Researcher: The target is the LtfC/p132/Gp6 beta-sandwich domain-containing protein.

Target sequence: MTATWRKQEPDVIPLTLWAGEDFVRELVFDGLVGGIPADSTITLKLFDGTGPDAAEIGSWPASIVGTDVKWSVDHAVADAIPTPGGYRLMMTVPNPGTPSNPTVERCLALGKLVRK

Starting nanobody binder, with each chain numbered sequentially: QVQLQESGGGLVQAGGSLRLSCAASGRTDGILTMGWFRQAPGKEREFVAAISWSDGSTKYVDSVKGRFTISRDNSKNTVYLEMNSLKPEDTAVYYCGASNLSPRYALKPKFYQYWGQGTQVTVSS

Computed backbone of the complex, before any changes:
Amino acid sequence: MTATWRKQEPDVIPLTLWAGEDFVRELVFDGLVGGIPADSTITLKLFDGTGPDAAEIGSWPASIVGTDVKWSVDHAVADAIPTPGGYRLMMTVPNPGTPSNPTVERCLALGKLVRK
Amino acid sequence: QVQLQESGGGLVQAGGSLRLSCAASGRTDGILTMGWFRQAPGKEREFVAAISWSDGSTKYVDSVKGRFTISRDNSKNTVYLEMNSLKPEDTAVYYCGASNLSPRYALKPKFYQYWGQGTQVTVSS
Repeated sequence: MTATWRKQEPDVIPLTLWAGEDFVRELVFDGLVGGIPADSTITLKLFDGTGPDAAEIGSWPASIVGTDVKWSVDHAVADAIPTPGGYRLMMTVPNPGTPSNPTVERCLALGKLVRK
Repeated sequence: QVQLQESGGGLVQAGGSLRLSCAASGRTDGILTMGWFRQAPGKEREFVAAISWSDGSTKYVDSVKGRFTISRDNSKNTVYLEMNSLKPEDTAVYYCGASNLSPRYALKPKFYQYWGQGTQVTVSS
């Protein structure tokens, strides 16, 4: 029997804001057994850089319906975000039965934030 | 689905003080900034102060610096505006707003997704 450490690394991919457009995006989850657990959150966090000391400048929660994960952010708000910057797509999942760690946070994706 | 409720407004003489409160309830996971705006009759709603929920950083309009202090209570999802040395020109309806942007960028009403109903502040001479 062989034991290995398993860690699913976040995707590293740029995120593009299109000047003048509402930020409308969808993500379909199909990699979780049983779908997205109840009371989970998925939030697009935006930063003024990609390093560990970058300041959070935006926090855009998704609307979750079943496995459909959607954003709709007004273009006036999206246009205000400076670029280049960074983002992290963060998921929280309830962890019942573990009072010392009542939720599990997981980074699903991160990368550069650019505007075209 | 955030609800904001202001309180603490009223009538006060010039030089006096008031403390406004804004309680947030509902789904607050997208709030990065709580801000105060004010609107006098016939004028547009204008920025007064904002505070970040992530790092506590603040912004103030110049006309209130040194007189007003914005603060938050981490345990109650509540922000406060302490207003000292009040002047008649501070008379307005004060609105609490919540924004998904940091205070550096959330200086105009269009950047706020949620609003309270407002509380009247009247400063008599």

Modeller: All structures and binding effects discussed here come from prediction, not measurement.

Researcher: Is binding worse or better with L101M, in the binder's CDR3?

Modeller: Far better, by prediction, and this mutant becomes the baseline. Like leucine, methionine rests against the target's hydrophobic Val77 and Ile81, and its flexible chain may fit them more comfortably. Elsewhere, binder Asp29 gains a hydrogen bond to target Thr43, and binder Tyr105 gains one to the backbone of target Ala80. Binder Leu32 picks up target Ser59, binder Leu32 and Tyr105 leave target Ile57, and binder Asn100 leaves target Trp60, so the benefit may reflect a wider resettling.

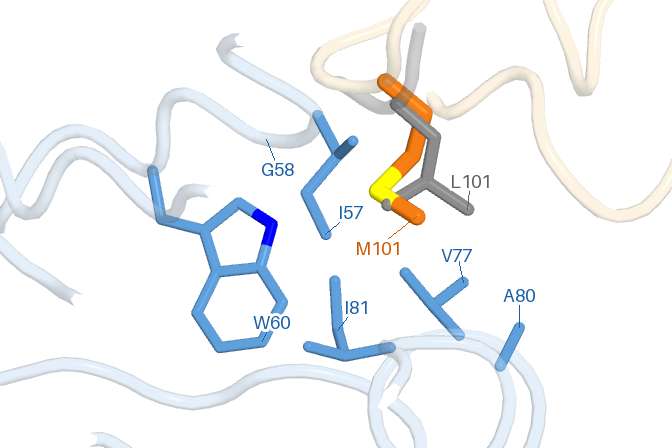
L101M near target Trp60, Val77 and Ile81, with the old side chain gray, the new one orange and target residues blue. Here and below, any dashes link polar atoms that lie close in one sampled model; the discussion ignores those that don't recur across predictions.

Researcher: Can you tell me whether binding gets worse or better with D29F, in CDR1?

Modeller: Most likely neither, the predictions say, so the baseline stays. Aspartate lies against target Thr41 and hydrogen-bonds to Thr43. Phenylalanine gives up that bond but keeps Thr41 and reaches target Pro61, so nonpolar contact may make up for the polar one.

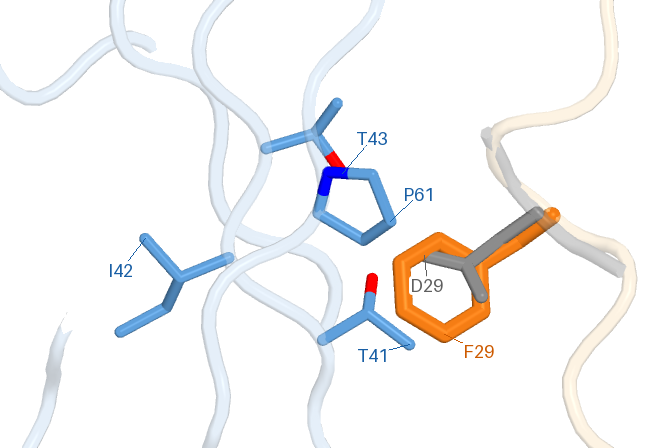
D29F beside target Thr41, Thr43 and Pro61.

Researcher: How does S102T, in CDR3, compare with the baseline?

Modeller: It is predicted to underperform. Both serine and threonine sit against target Ile57 and form a backbone-to-backbone hydrogen bond with it. However, binder Tyr105 gains contact with Ile57 and loses its bond to target Ala80. The added methyl group may nudge the loop.

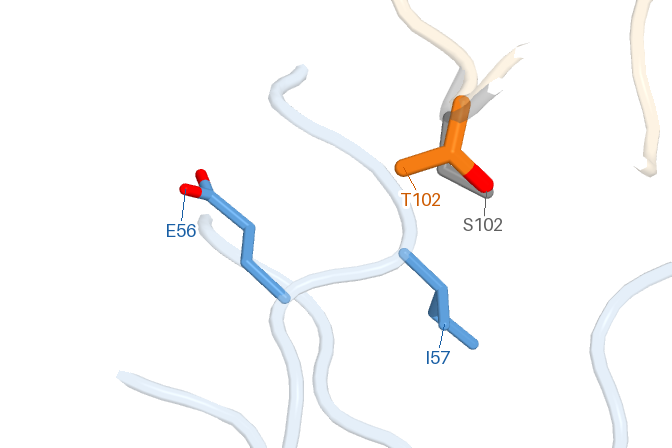
S102T beside target Glu56 and Ile57.

Researcher: What does Q113E, in CDR3, do to affinity?

Modeller: It sharply reduces predicted affinity. Glutamine only grazes target Val77, and glutamate makes no lasting contact. Binder Tyr105 also leaves target Ala80, hydrogen bond included, for Ile57 and Pro82. A charge may be unwelcome beside this hydrophobic patch, though so faint an original contact hardly explains the size of the loss.

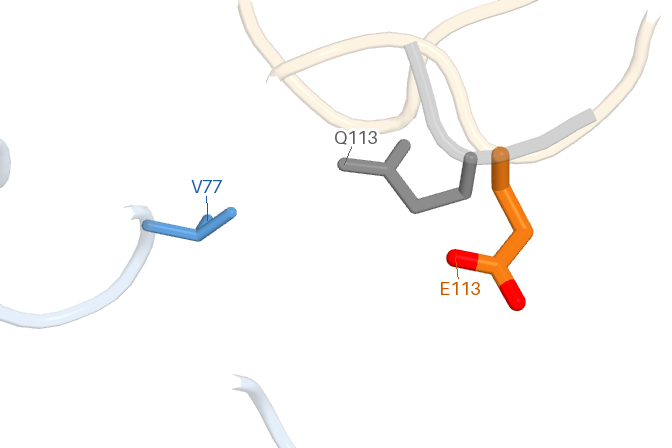
Q113E beside target Val77.

Researcher: If L32Q, in CDR1, were the only difference from the baseline, would binding remain the same?

Modeller: No, it is expected to decrease greatly. Leucine lies along target Glu56, Gly58 and Ser59, whereas the glutamine mutant cannot be placed reliably on the target. A nonpolar side chain may cover the strand at Gly58 better than an amide that needs hydrogen-bond partners.

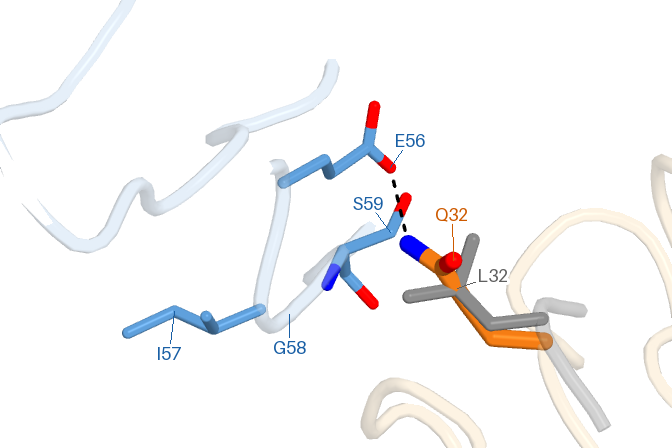
L32Q beside target Glu56, Gly58 and Ser59.

Researcher: Is binding worse or better with F111R, in CDR3?

Modeller: Far worse, as modelled. Phenylalanine covers Val77 and Ala80 on the target's helix, while arginine keeps only Ala80. Its charged tip is probably a poor replacement for a ring against valine. Binder Tyr105 also trades target Ala80 for Ile57. New contacts from binder Asn100 to target Trp60 and binder Met101 to target Ala80 do not appear to compensate.

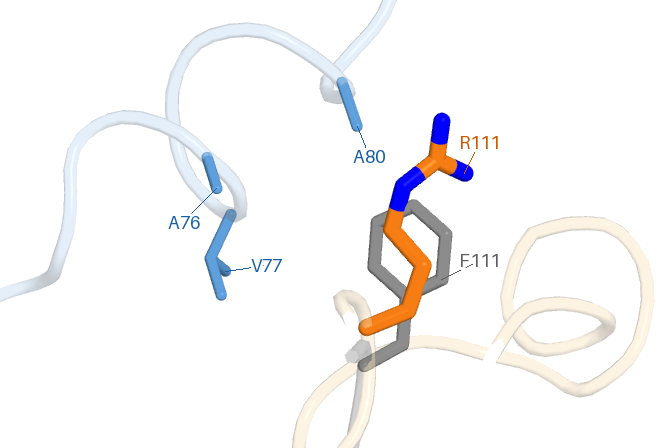
F111R beside target Ala76, Val77 and Ala80.

Researcher: Does binding get worse or better with the D29P mutant?

Modeller: Worse, according to the prediction. Proline keeps aspartate's contact with target Thr41 but cannot replace its hydrogen bond to Thr43. Unlike phenylalanine, it gains nothing in exchange, and its ring may also constrain CDR1.

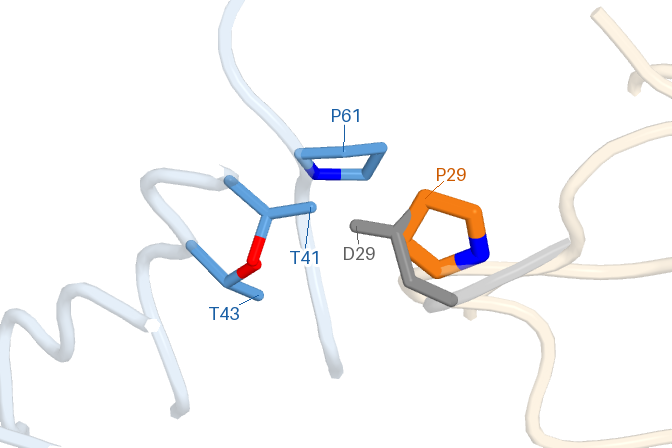
D29P beside target Thr41, Thr43 and Pro61.

Researcher: Evaluate D29S against the baseline.

Modeller: It is predicted to underperform by a wide margin. Serine holds neither target Thr41 nor Thr43. Binder Tyr105 loses its bond to target Ala80, although binder Asn100 gains packing against target Ser59. Taken with phenylalanine and proline, this suggests that position 29 needs enough side chain to reach the target's strand.

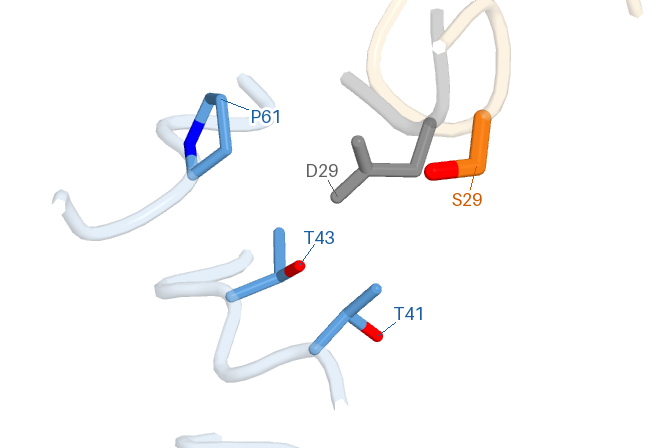
D29S beside target Thr41, Thr43 and Pro61.

Researcher: What does N100T, in CDR3, do to affinity?

Modeller: It greatly reduces computed affinity. Asparagine's backbone hydrogen-bonds to the backbone of target Ser59, and with threonine no dependable bound arrangement emerges. Threonine has the same backbone groups, so its branching close to the main chain may instead disturb the loop shape that presents them.

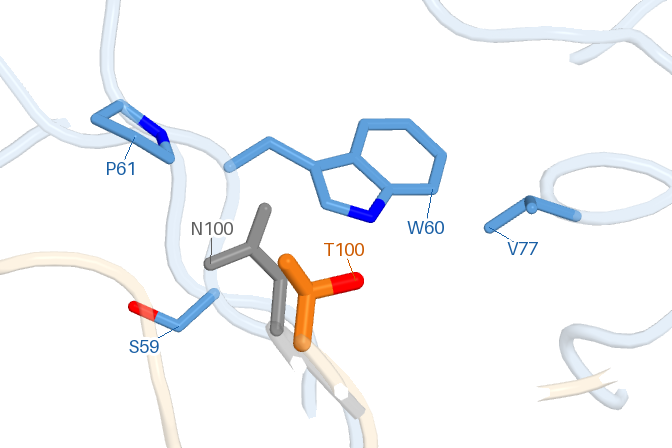
N100T beside target Ser59, Trp60, Pro61 and Val77.

Researcher: With F111L as the only change, would binding remain the same?

Modeller: No, predicted binding falls steeply. Leucine keeps target Ala80 but, like arginine, loses Val77, so being hydrophobic seems insufficient without reach. The surrounding contacts shift as they do with arginine, and binder Asp29 also loses its bond to target Thr43.

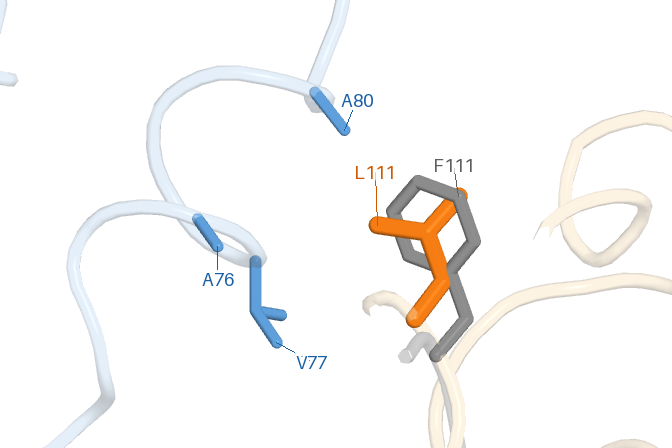
F111L beside target Ala76, Val77 and Ala80.

Researcher: Is binding worse or better with Y105P, in CDR3?

Modeller: Far worse, by prediction. Tyrosine leans on target Ala80 and hydrogen-bonds to its backbone. The proline mutant's placement is too uncertain to read contacts from. Proline removes both the aromatic ring and the hydroxyl while restricting the backbone, and any of these could contribute.

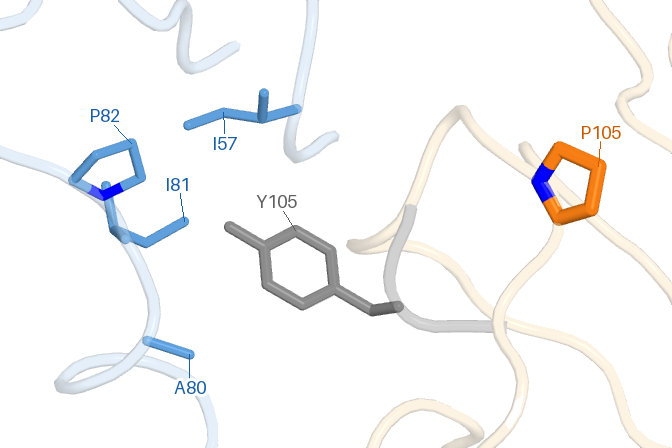
Y105P laid onto the baseline's pose, beside target Ile57, Ala80, Ile81 and Pro82.

Researcher: Can you tell me whether binding gets worse or better with F111M?

Modeller: Most likely neither: it is modelled as about equal, and the baseline keeps phenylalanine. Methionine loses target Ala80 but holds Val77, the reverse of arginine and leucine, which points to Val77 as the more important partner. Elsewhere, binder Asp29 and Tyr105 lose their hydrogen bonds, and binder Arg104 loses its salt bridge to target Asp48. New packing of binder Asn100 against target Trp60, and binder Tyr105 against target Ile57 and Pro82, may offset that.

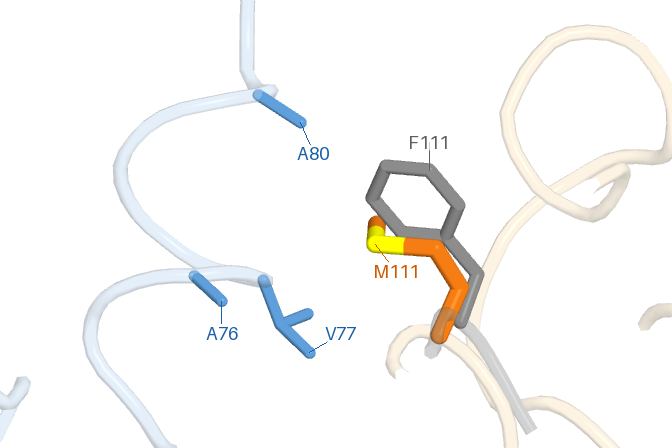
F111M beside target Ala76, Val77 and Ala80.

Researcher: How does Q113K compare with the baseline?

Modeller: It is expected to underperform. Lysine loses glutamine's light touch on target Val77 and finds no stable partner. The hydrogen bonds to target Thr43 and Ala80 disappear, while binder Tyr105 meets target Ile57. Since both charges do worse here, a neutral side chain may suit the site best.

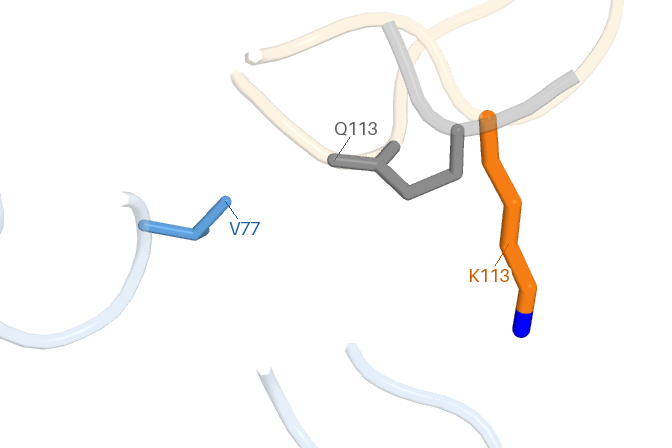
Q113K beside target Val77.

Researcher: What does N100F do to affinity?

Modeller: It reduces predicted affinity by a lot. Phenylalanine preserves the backbone bond to target Ser59 and adds contact with Trp60 and Pro61, while binder Asp29 loses its bond to target Thr43. These contacts do not explain so large a drop, but they show that extra packing need not improve a design.

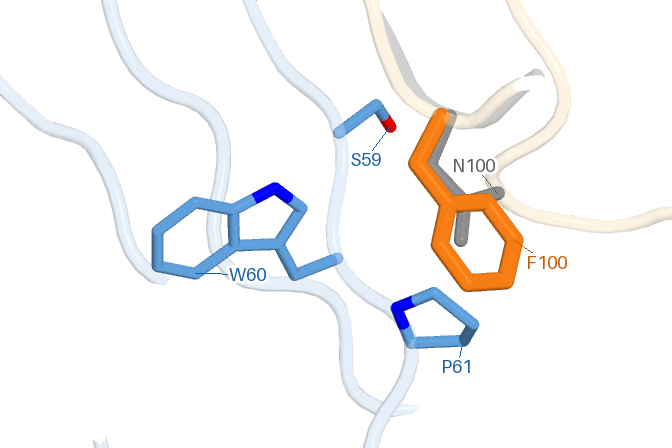
N100F beside target Ser59, Trp60 and Pro61.

Researcher: If R104N, in CDR3, were the only difference, would binding remain the same?

Modeller: No, it is predicted to decrease. Arginine forms a salt bridge with target Asp48 and rests against Ile57. Asparagine, shorter and uncharged, keeps neither, which plausibly accounts for the loss. Binder Tyr105 also moves from target Ala80 to Ile57 and Pro82, and binder Asn100 meets target Trp60.

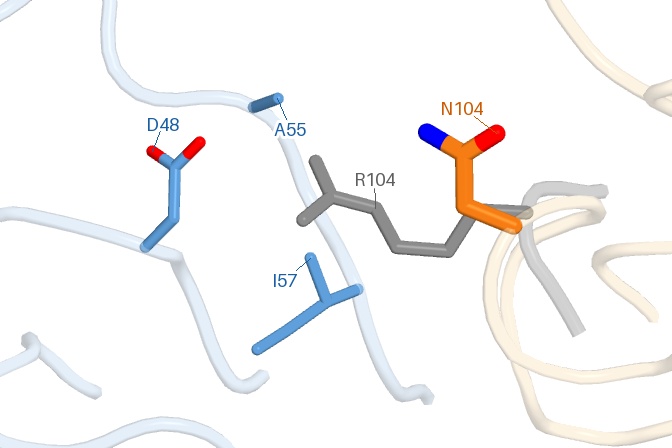
R104N beside target Asp48, Ala55 and Ile57.

Researcher: Is binding worse or better with N100G?

Modeller: Far worse, as computed. No trustworthy complex emerges, so the fate of the backbone bond to target Ser59 is unknown. Glycine may loosen the loop too much. With threonine and phenylalanine also faring badly, asparagine may be supporting a particular CDR3 shape.

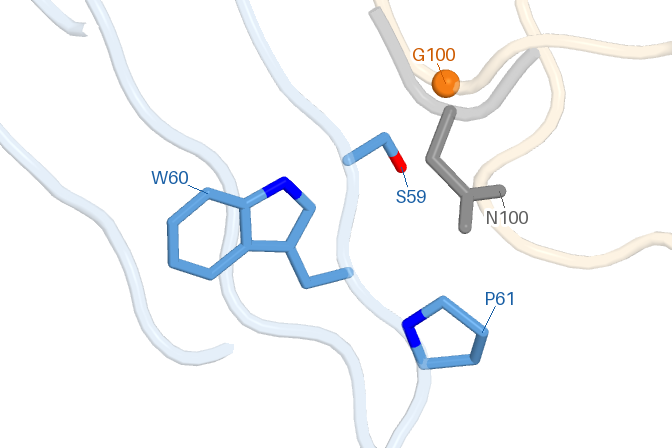
N100G laid onto the baseline's pose, beside target Ser59, Trp60 and Pro61.

Researcher: Does binding get worse or better with G30S, in CDR1?

Modeller: Better, according to the prediction, and this mutant becomes the baseline. Glycine only brushes target Ser59 and Pro61, whereas serine settles against both. Its small side chain probably fills a gap over the strand, enough to outweigh the lost bond between binder Asp29 and target Thr43.

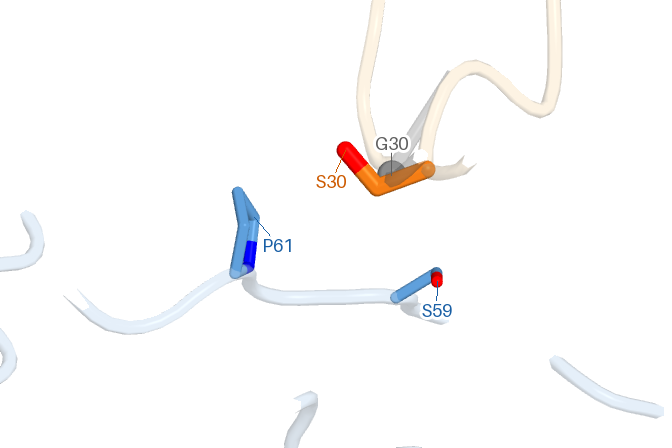
G30S beside target Ser59 and Pro61.

Researcher: Which design is best overall?

Modeller: The one carrying the substitutions L101M and G30S. It is predicted to bind far better than the start, with moderate confidence in the modelled interface.

Final sequence: QVQLQESGGGLVQAGGSLRLSCAASGRTDSILTMGWFRQAPGKEREFVAAISWSDGSTKYVDSVKGRFTISRDNSKNTVYLEMNSLKPEDTAVYYCGASNMSPRYALKPKFYQYWGQGTQVTVSS

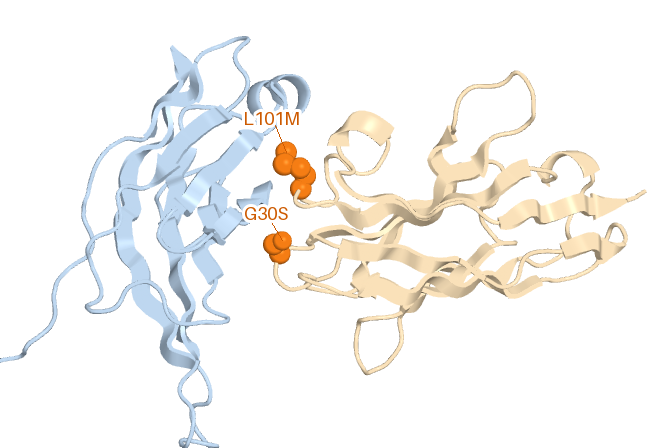
The whole final complex, with the target pale blue, the binder pale orange and the L101M and G30S side chains as orange spheres.

Researcher: What does this target want from a binder?

Modeller: The predictions favor a CDR3 that pairs with the target's strand and covers the neighbouring hydrophobic patch. Binder Asn100 and Ser102 make backbone bonds to target Ser59 and Ile57, and both outperform their tested replacements. Flexible, nonpolar binder Met101 meets target Trp60, Val77 and Ile81, while position 111 needs a hydrophobic side chain that reaches Val77, such as phenylalanine or methionine. Binder Arg104 offers a long, positive partner for target Asp48, and binder Tyr105 offers packing and a hydrogen bond at target Ala80.

In CDR1, the predictions favor nonpolar Leu32 and small Ser30 along the target's strand, with aspartate or phenylalanine at 29. Binder Arg27 also bonds to the backbone of target Ala62, though its contribution is untested. They disfavor charge at binder positions 111 and 113, leucine at 111, glutamine at 32, asparagine at 104, serine at 29, and proline at 29 or 105.